# Designing a minibinder against holo-[acyl-carrier-protein] synthase

The binder covers a face of bacterial holo-[acyl-carrier-protein] synthase made mostly of β-strands, where hydrophobic side chains mingle with small polar ones. It is an 82-residue minibinder that pairs a short strand with one of the target's and lays its helices 1 and 3 across the neighboring surface.

Target sequence: MILGIGTDILEIKRIKKVFNSEKKLSRIFTEKEIFKSKGKIESLAGYFSSKESFSKALGTGIGEISFKDIEIKNTSLGKPYIKSEKLDKKIKEVFETKNNKVHLSITHSKEYVVTMVIIEGEYK

Starting binder: SALDDADGLVIYRPVRPDDEDGLARFFRQVLRDLAAYVRRFLGDDELVAELRAAARGGTPEELLREIERFMRRIEEEARRRR

In silico complex, binder last:
């Protein structure tokens, strides 16, 4: 069943204005995310928007779960996903579930990025 | 958050706005993609129809407001179902 959905739409140029130093970037993004971005602001905007969408789907906001805890990973074919032991434990805690699955979609143009996160799970 | 609201989703399909018409095309595609997700994950045929109707026209400003309105409705519907 659907436990939560989070969505986010982000104007890409705002990322340039906010994350204007390596120190600020490293508070939000993991080293792997920064490396994978290859300096493309669109990629970083997608990762940040995905983190916002995940926190909305979870319903707890950012706090105990940090932005860096919500790491956007890629399959060998390049498909983005969110999965970690810490996030799995948190989803199970928040929703009192035994199993969960996180769906992630990222789309962008030159100007905007739109993300959606869907958390599915089974109640205990 | 250092970024309060504005937003983005990657669909593995190029959308290349080159003016206001291009931005409107991108936002209409966003609405169609939201409809596809609603259909797949919520099965709410009425909400799907509303999203598809909104995707048929409007200025970029109007479409953005529709996207934001529907995003809130989708999130609320998901909460009601848990």
């Amino acid at each position: 069943m659907i436990l939560g959905i989070g969505t986010d739409i982000l104007e890409i140029k705002r990322i340039k204005k906010v994350f204007n130093s390596e120190k600020k970037l490293s508070r939000i993004f993991t080293e792997k995310e920064i490396f994978k971005s290859k300096g493309k602001i669109e990629s970083l905007a997608g990762y940040f928007s995905s983190k916002e969408s995940f926190s909305k789907a979870l319903g707890t906001g950012i706090g105990e779960i940090s932005f860096k805890d919500i790491e956007i990973k890629n399959t060998s074919l390049g498909k983005p996903y969110i999965k970690s032991e810490k996030l799995d434990k948190k989803i199970k805690e928040v929703f009192e579930t035994k199993n969960n699955k996180v769906h992630l979609s990222i789309t962008h143009s030159k100007e905007y990025v739109v993300t959606m996160v869907i958390i599915e799970g089974e109640y205990k | 958050s250092a970024l309060d609201d504005a937003d983005g989703l990657v669909i593995y399909r190029p959308v290349r706005p080159d003016d206001e018409d291009g931005l409107a095309r991108f936002f209409r595609q966003v609405l169609r993609d939201l409809a596809a997700y609603v259909r797949r994950f919520l099965g709410d045929d009425e909400l799907v129809a509303e999203l598809r109707a909104a995707a048929r026209g409007g200025t970029p400003e109007e479409l953005l407001r529709e996207i934001e309105r529907f995003m809130r409705r989708i999130e609320e519907e998901a909460r009601r179902r848990r």

All structures here are computed, as is every verdict on whether binding rises, falls or holds steady; nothing is measured. Each variant is built on and compared with the template, the best design up to that point. Mutations always refer to the binder.

## The chain ends and the paired strand

What follows from S1A and R82E, at opposite ends of the binder?

Predicted affinity is far lower. Position 1 makes no lasting contact as either serine or alanine. R82 rests against target L3 and F95, which E82 only grazes; the binder also moves, and its I11 loses target T107. Arginine's long stem may suit this hydrophobic patch better than a shorter, acidic side chain, though the two mutations are not tested apart.

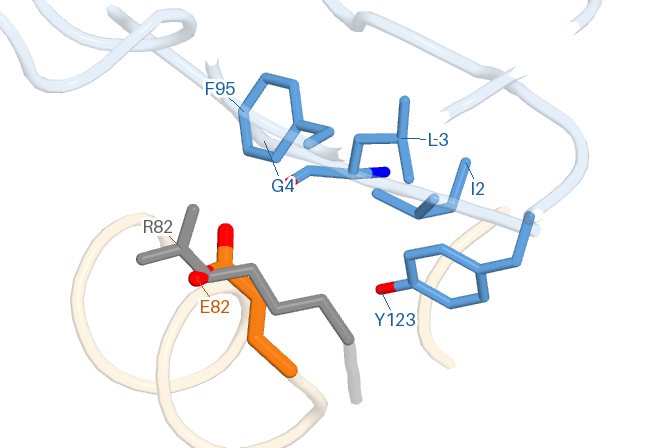
R82E near target L3 and F95, with the old side chain in gray, the new one in orange and target residues in blue. Dashes in these pictures mark polar contacts in a single prediction; the text goes by what most predictions agree on, which may be fewer bonds.

How does I11M, in the strand, fare together with F27Y in helix 1?

The pair is computed to be strongly unfavorable. In the template, I11 forms a backbone hydrogen bond with target I106 and leans on T107, while F27 lies against target Y112. The variant cannot be placed reliably, so its contacts are unknown. Losing a β-branched strand residue or adding a hydroxyl to the ring could each be costly.

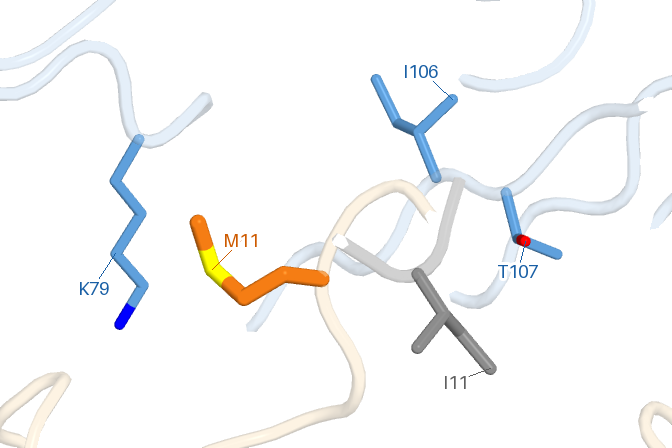
I11M overlaid on the template's pose, with target K79, I106 and T107.

## The aromatic side chains of helix 1

What does F27I do on its own?

The modelled interface deteriorates sharply, and no dependable binding arrangement emerges. This time the loss belongs to position 27 alone. Isoleucine is hydrophobic too, so the likely inference is that shape matters: a short, branched side chain cannot stand in for the flat ring that meets target Y112.

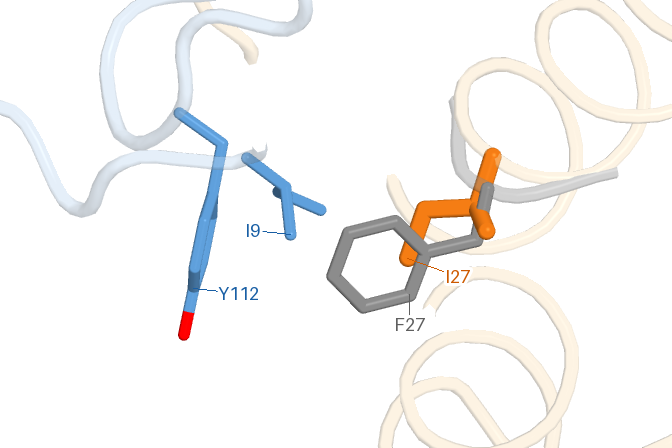
F27I overlaid on the template's pose, beside target I9 and Y112.

And if F27H is combined with I11L?

Predicted affinity is lower, though the drop is smaller than with F27I. H27 still meets target Y112, which fits a preference for a flat ring. L11 keeps the backbone hydrogen bond to target I106 but lacks isoleucine's contact with T107. Either that loss or histidine's greater polarity might explain the decline.

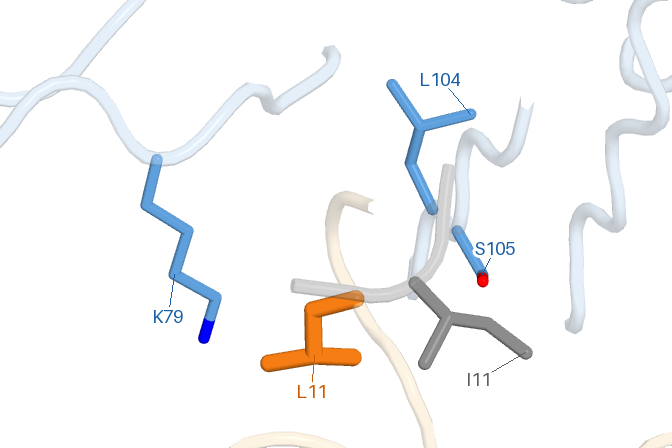
I11L with the template overlaid on the variant's pose, near target K79, L104 and S105.

What is the effect of F41M, farther along helix 1?

This single mutation is computed to be highly unfavorable. F41 nestles among target I2, H103, I118 and E120, whereas the methionine variant has no trustworthy placement. A broad, rigid ring probably fills this site in a way that a slim, flexible chain cannot.

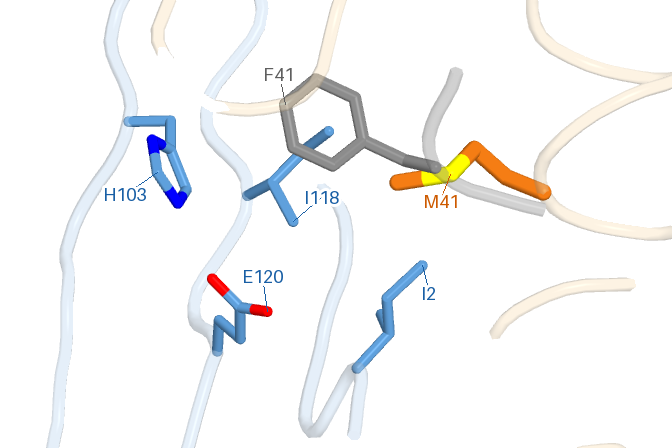
F41M among target I2, H103, I118 and E120.

Where does F26Y lead when paired with E68M in helix 3?

It leads to much lower predicted affinity, with the binder's position left uncertain. The template's F26 fits against target H108, S109, Y112 and V114, while E68 just brushes target I9. A hydroxyl may be hard to accommodate around so closely surrounded a ring, but E68M could share the blame.

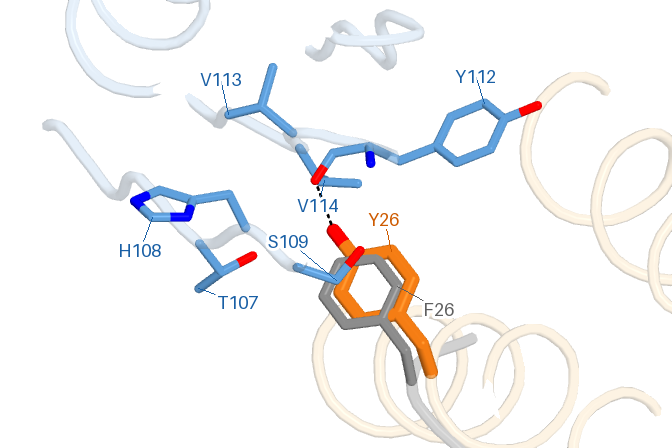
F26Y with target H108, S109, Y112 and V114.

## The strand and the flanking helices

What happens with D7Y in the opening loop and V10F in the strand?

The modelled interface deteriorates greatly, and the complex is too uncertain to yield contacts. In the template, D7 has no regular partner and V10 sits against target I106. Both replacements are bulky aromatics, and one or both may crowd the strand pairing.

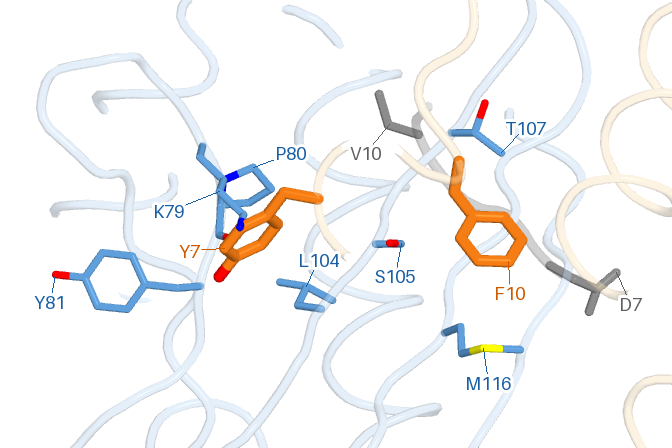
D7Y and V10F overlaid on the template's pose, near target K79, P80, L104 and S105.

How do L64D and E68D, a turn apart in helix 3, affect the design?

Together they are computed to be very unfavorable. The contact of L64 with target I9 dwindles to a graze, and the faint one from position 68 disappears. The binder repositions, and its I11 again loses target T107. Aspartate is short, charged and a poor helix former, so it plausibly offers little cover for an isoleucine.

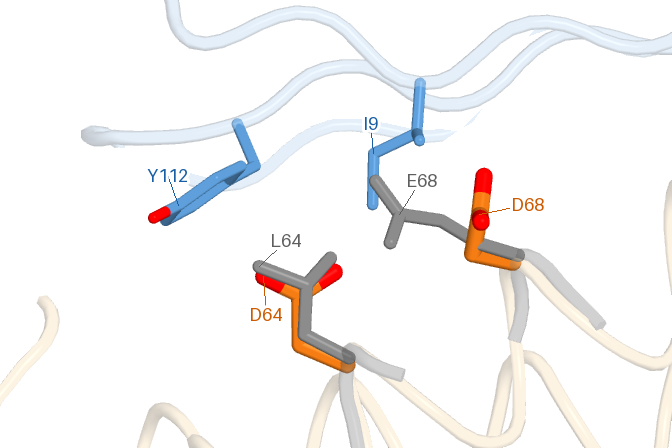
L64D and E68D beside target I9 and Y112.

What comes of D4L in the opening loop plus F26L in helix 1?

Predicted affinity is far lower. Position 4 stays clear of the target in both designs. L26, however, gives up the ring's contacts with target H108, Y112 and V114 and scarcely reaches S109. The binder moves, and its I11 parts from target T107. F26L is the likelier cause, since leucine appears too small for the site, although it is not tested alone.

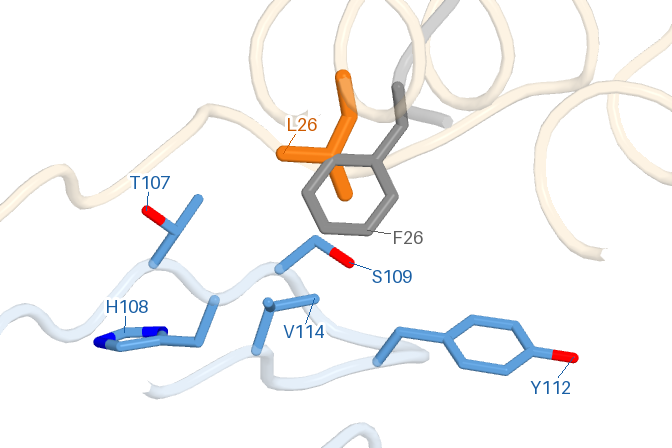
F26L with target H108, S109, Y112 and V114.

What does Y12E do in the strand?

The modelled interface improves, and this variant becomes the template. Y12 has no consistent target contact, and E12 makes only a glancing one with target I106 as the binder settles a little differently. So faint a contact does not explain the gain. Removing an unengaged ring may simply let the binder sit better.

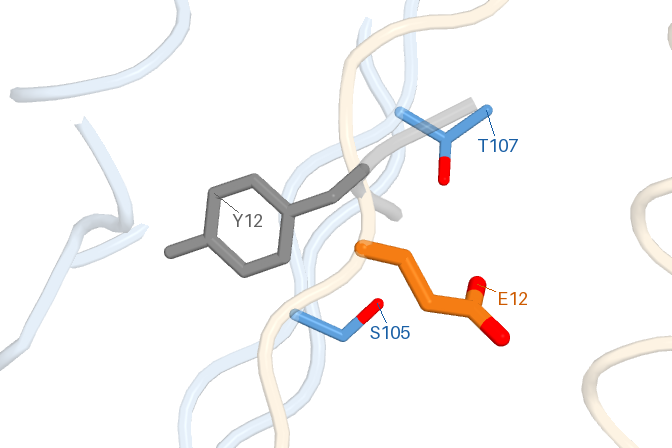
Y12E with the previous template overlaid on the variant's pose, near target S105 and T107.

## The middle of the target's sheet

What is the result of E75R in helix 3?

The charge reversal is computed to be severely unfavorable, leaving no credible binding arrangement. E75 lies over target G6 and hydrogen-bonds to T7, including its backbone. Arginine is larger and donates hydrogen bonds where a carboxylate accepts them, so it probably cannot reproduce this fit. The nearby target K56 may also repel it.

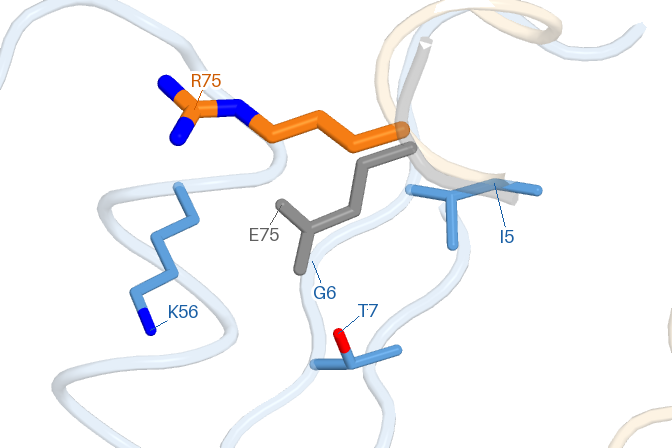
E75R beside target I5, G6, T7 and K56.

How do Y37F and R40L in helix 1 compare with the template?

Predicted affinity is lower. Y37 hydrogen-bonds to target S105 and contacts M116. Lacking the hydroxyl, F37 loses S105 and lies against target I5, M116 and I118. L40 drops arginine's faint contact with target H103, and as the binder moves, its F41 loses H103 too. The new hydrophobic contacts apparently do not repay these losses, though neither mutation is isolated.

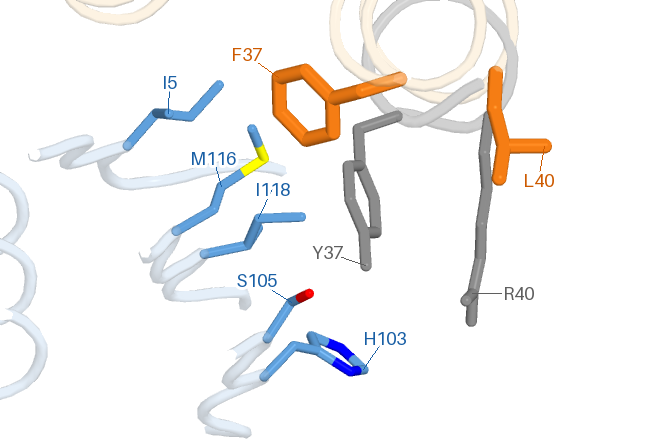
Y37F and R40L with target I5, H103, S105, M116 and I118.

## The rim of the interface

What happens when D18E, in a loop, accompanies E68K in helix 3?

The modelled interface improves, and both mutations enter the template. Position 18 stays away from the target before and after. K68 rests firmly against target I9, which glutamate only skims. Lysine's longer hydrocarbon stem may cover the isoleucine while its charge stays in water. That makes E68K the more plausible contributor, without ruling out D18E.

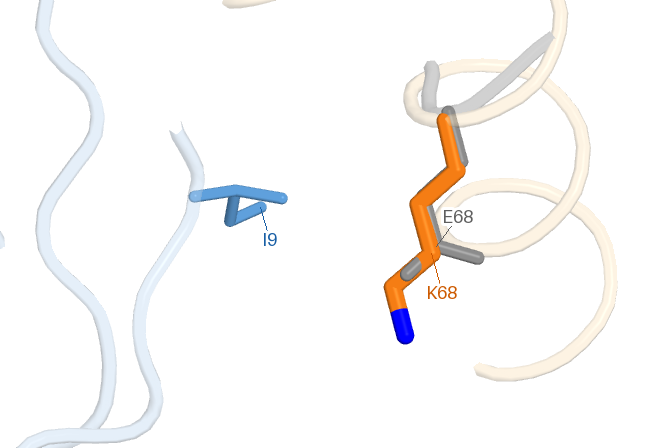
E68K next to target I9.

What about L3Q in the opening loop with E12R in the strand?

Predicted affinity is essentially unchanged, so the template stays. Binder position 3 is unengaged either way. R12 exchanges glutamate's light touch on target I106 for contact with T107, and binder L9 now meets target S105. Since opposite charges do about equally well here, the gain from Y12E probably owes more to losing tyrosine than to adding a negative charge.

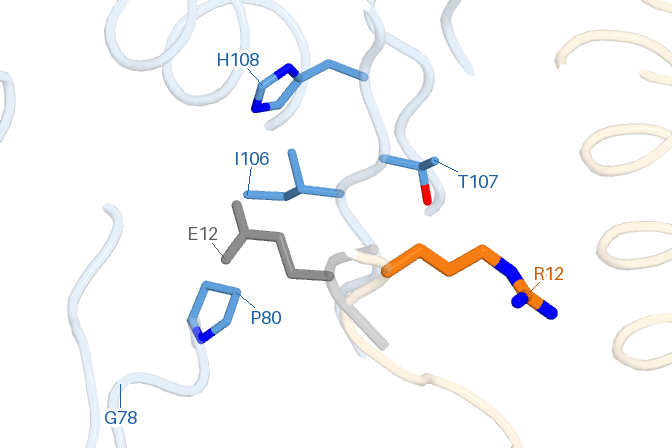
E12R near target P80, I106, T107 and H108.

How does the design respond to K68H in helix 3 and R82Y at the C-terminus?

The combination is computed to be unfavorable. In this template R82 contacts target F95; Y82 keeps that contact, adds target M1 and L3, and hydrogen-bonds to the F95 backbone. However, H68 hardly reaches target I9, and binder F41 loses target E120. Extra contacts at the chain's end may not offset a poorer fit elsewhere, but the separate effect of R82Y is unknown.

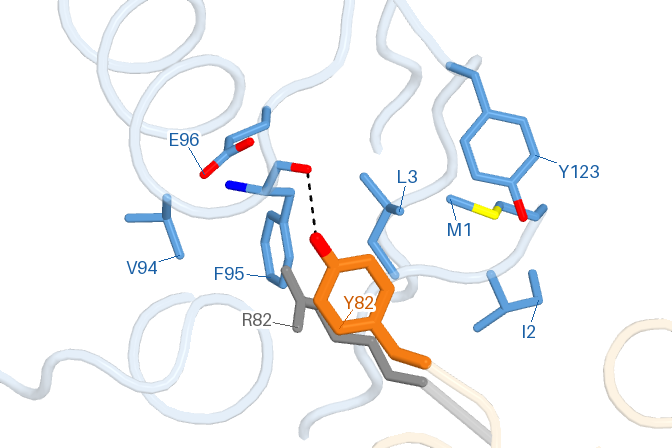
R82Y with target M1, L3 and F95.

What follows from L23R in helix 1 and L64K in helix 3?

Predicted affinity is higher, and both mutations are kept. R23 preserves leucine's contact with target Y112 and adds a salt bridge to E111. L64 touches target I9 and Y112 in the template, while K64 keeps only Y112. Meanwhile binder F27 gains target I9, and binder R13 gains target T107. The salt bridge is an attractive explanation, though the credit belongs to the pair. Unlike aspartate at 64, lysine has a long nonpolar stem, which may be why it is accommodated.

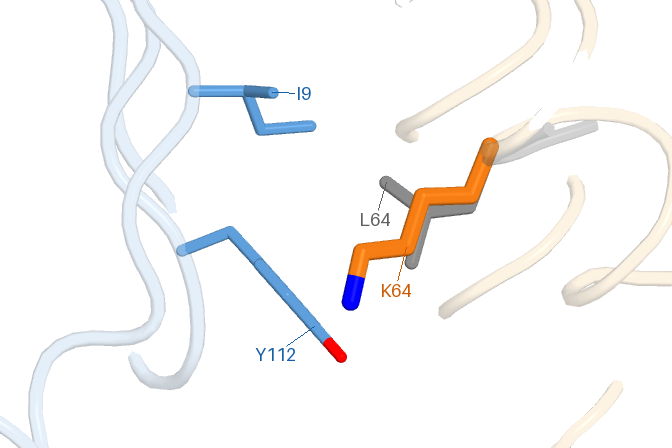
L64K beside target I9 and Y112.

## The interface as a whole

That last variant is the best design overall, carrying Y12E, D18E, L23R, L64K and E68K. Its interface is modelled with confidence, and its predicted affinity is far higher than that of the starting binder.

Final binder: SALDDADGLVIERPVRPEDEDGRARFFRQVLRDLAAYVRRFLGDDELVAELRAAARGGTPEELKREIKRFMRRIEEEARRRR

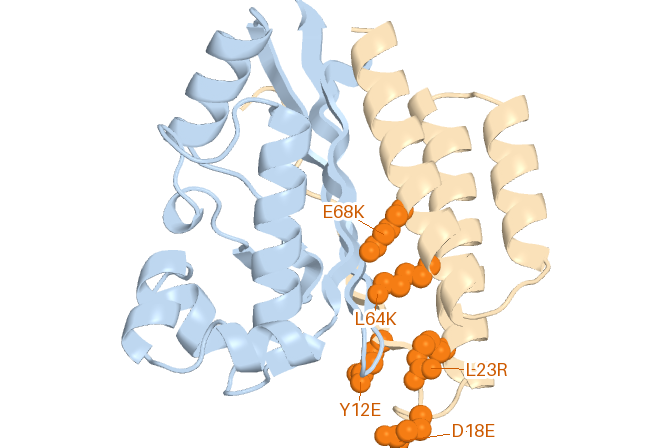
The whole final complex, with the target in pale blue, the binder in pale orange and side chains that differ from the start as orange spheres.

The predictions favor keeping the aromatic face of binder helix 1: phenylalanine at 26 against target H108, S109, Y112 and V114, at 27 against target I9 and Y112, and at 41 among target I2, H103, I118 and E120. Single mutations support the choices at 27 and 41. They also support glutamate over arginine at 75, where it hydrogen-bonds to target T7.

Paired mutations suggest, less firmly, tyrosine at 37 for its hydrogen bond to target S105, and β-branched V10 and I11 in the strand beside target I106. Binder V30, L42, I67, M71, I74 and A78 supply further nonpolar contacts but are not varied.

At the rim, the predictions favor long, charged side chains: R23 by target E111, K64 by target Y112, K68 over target I9, and the original R82 by target F95. Position 12 appears to accept either charge in place of tyrosine. The changes to avoid, on this computed evidence, are aliphatic replacements for the helix 1 rings, arginine at 75, added bulk around the strand pairing and short acidic side chains facing target I9.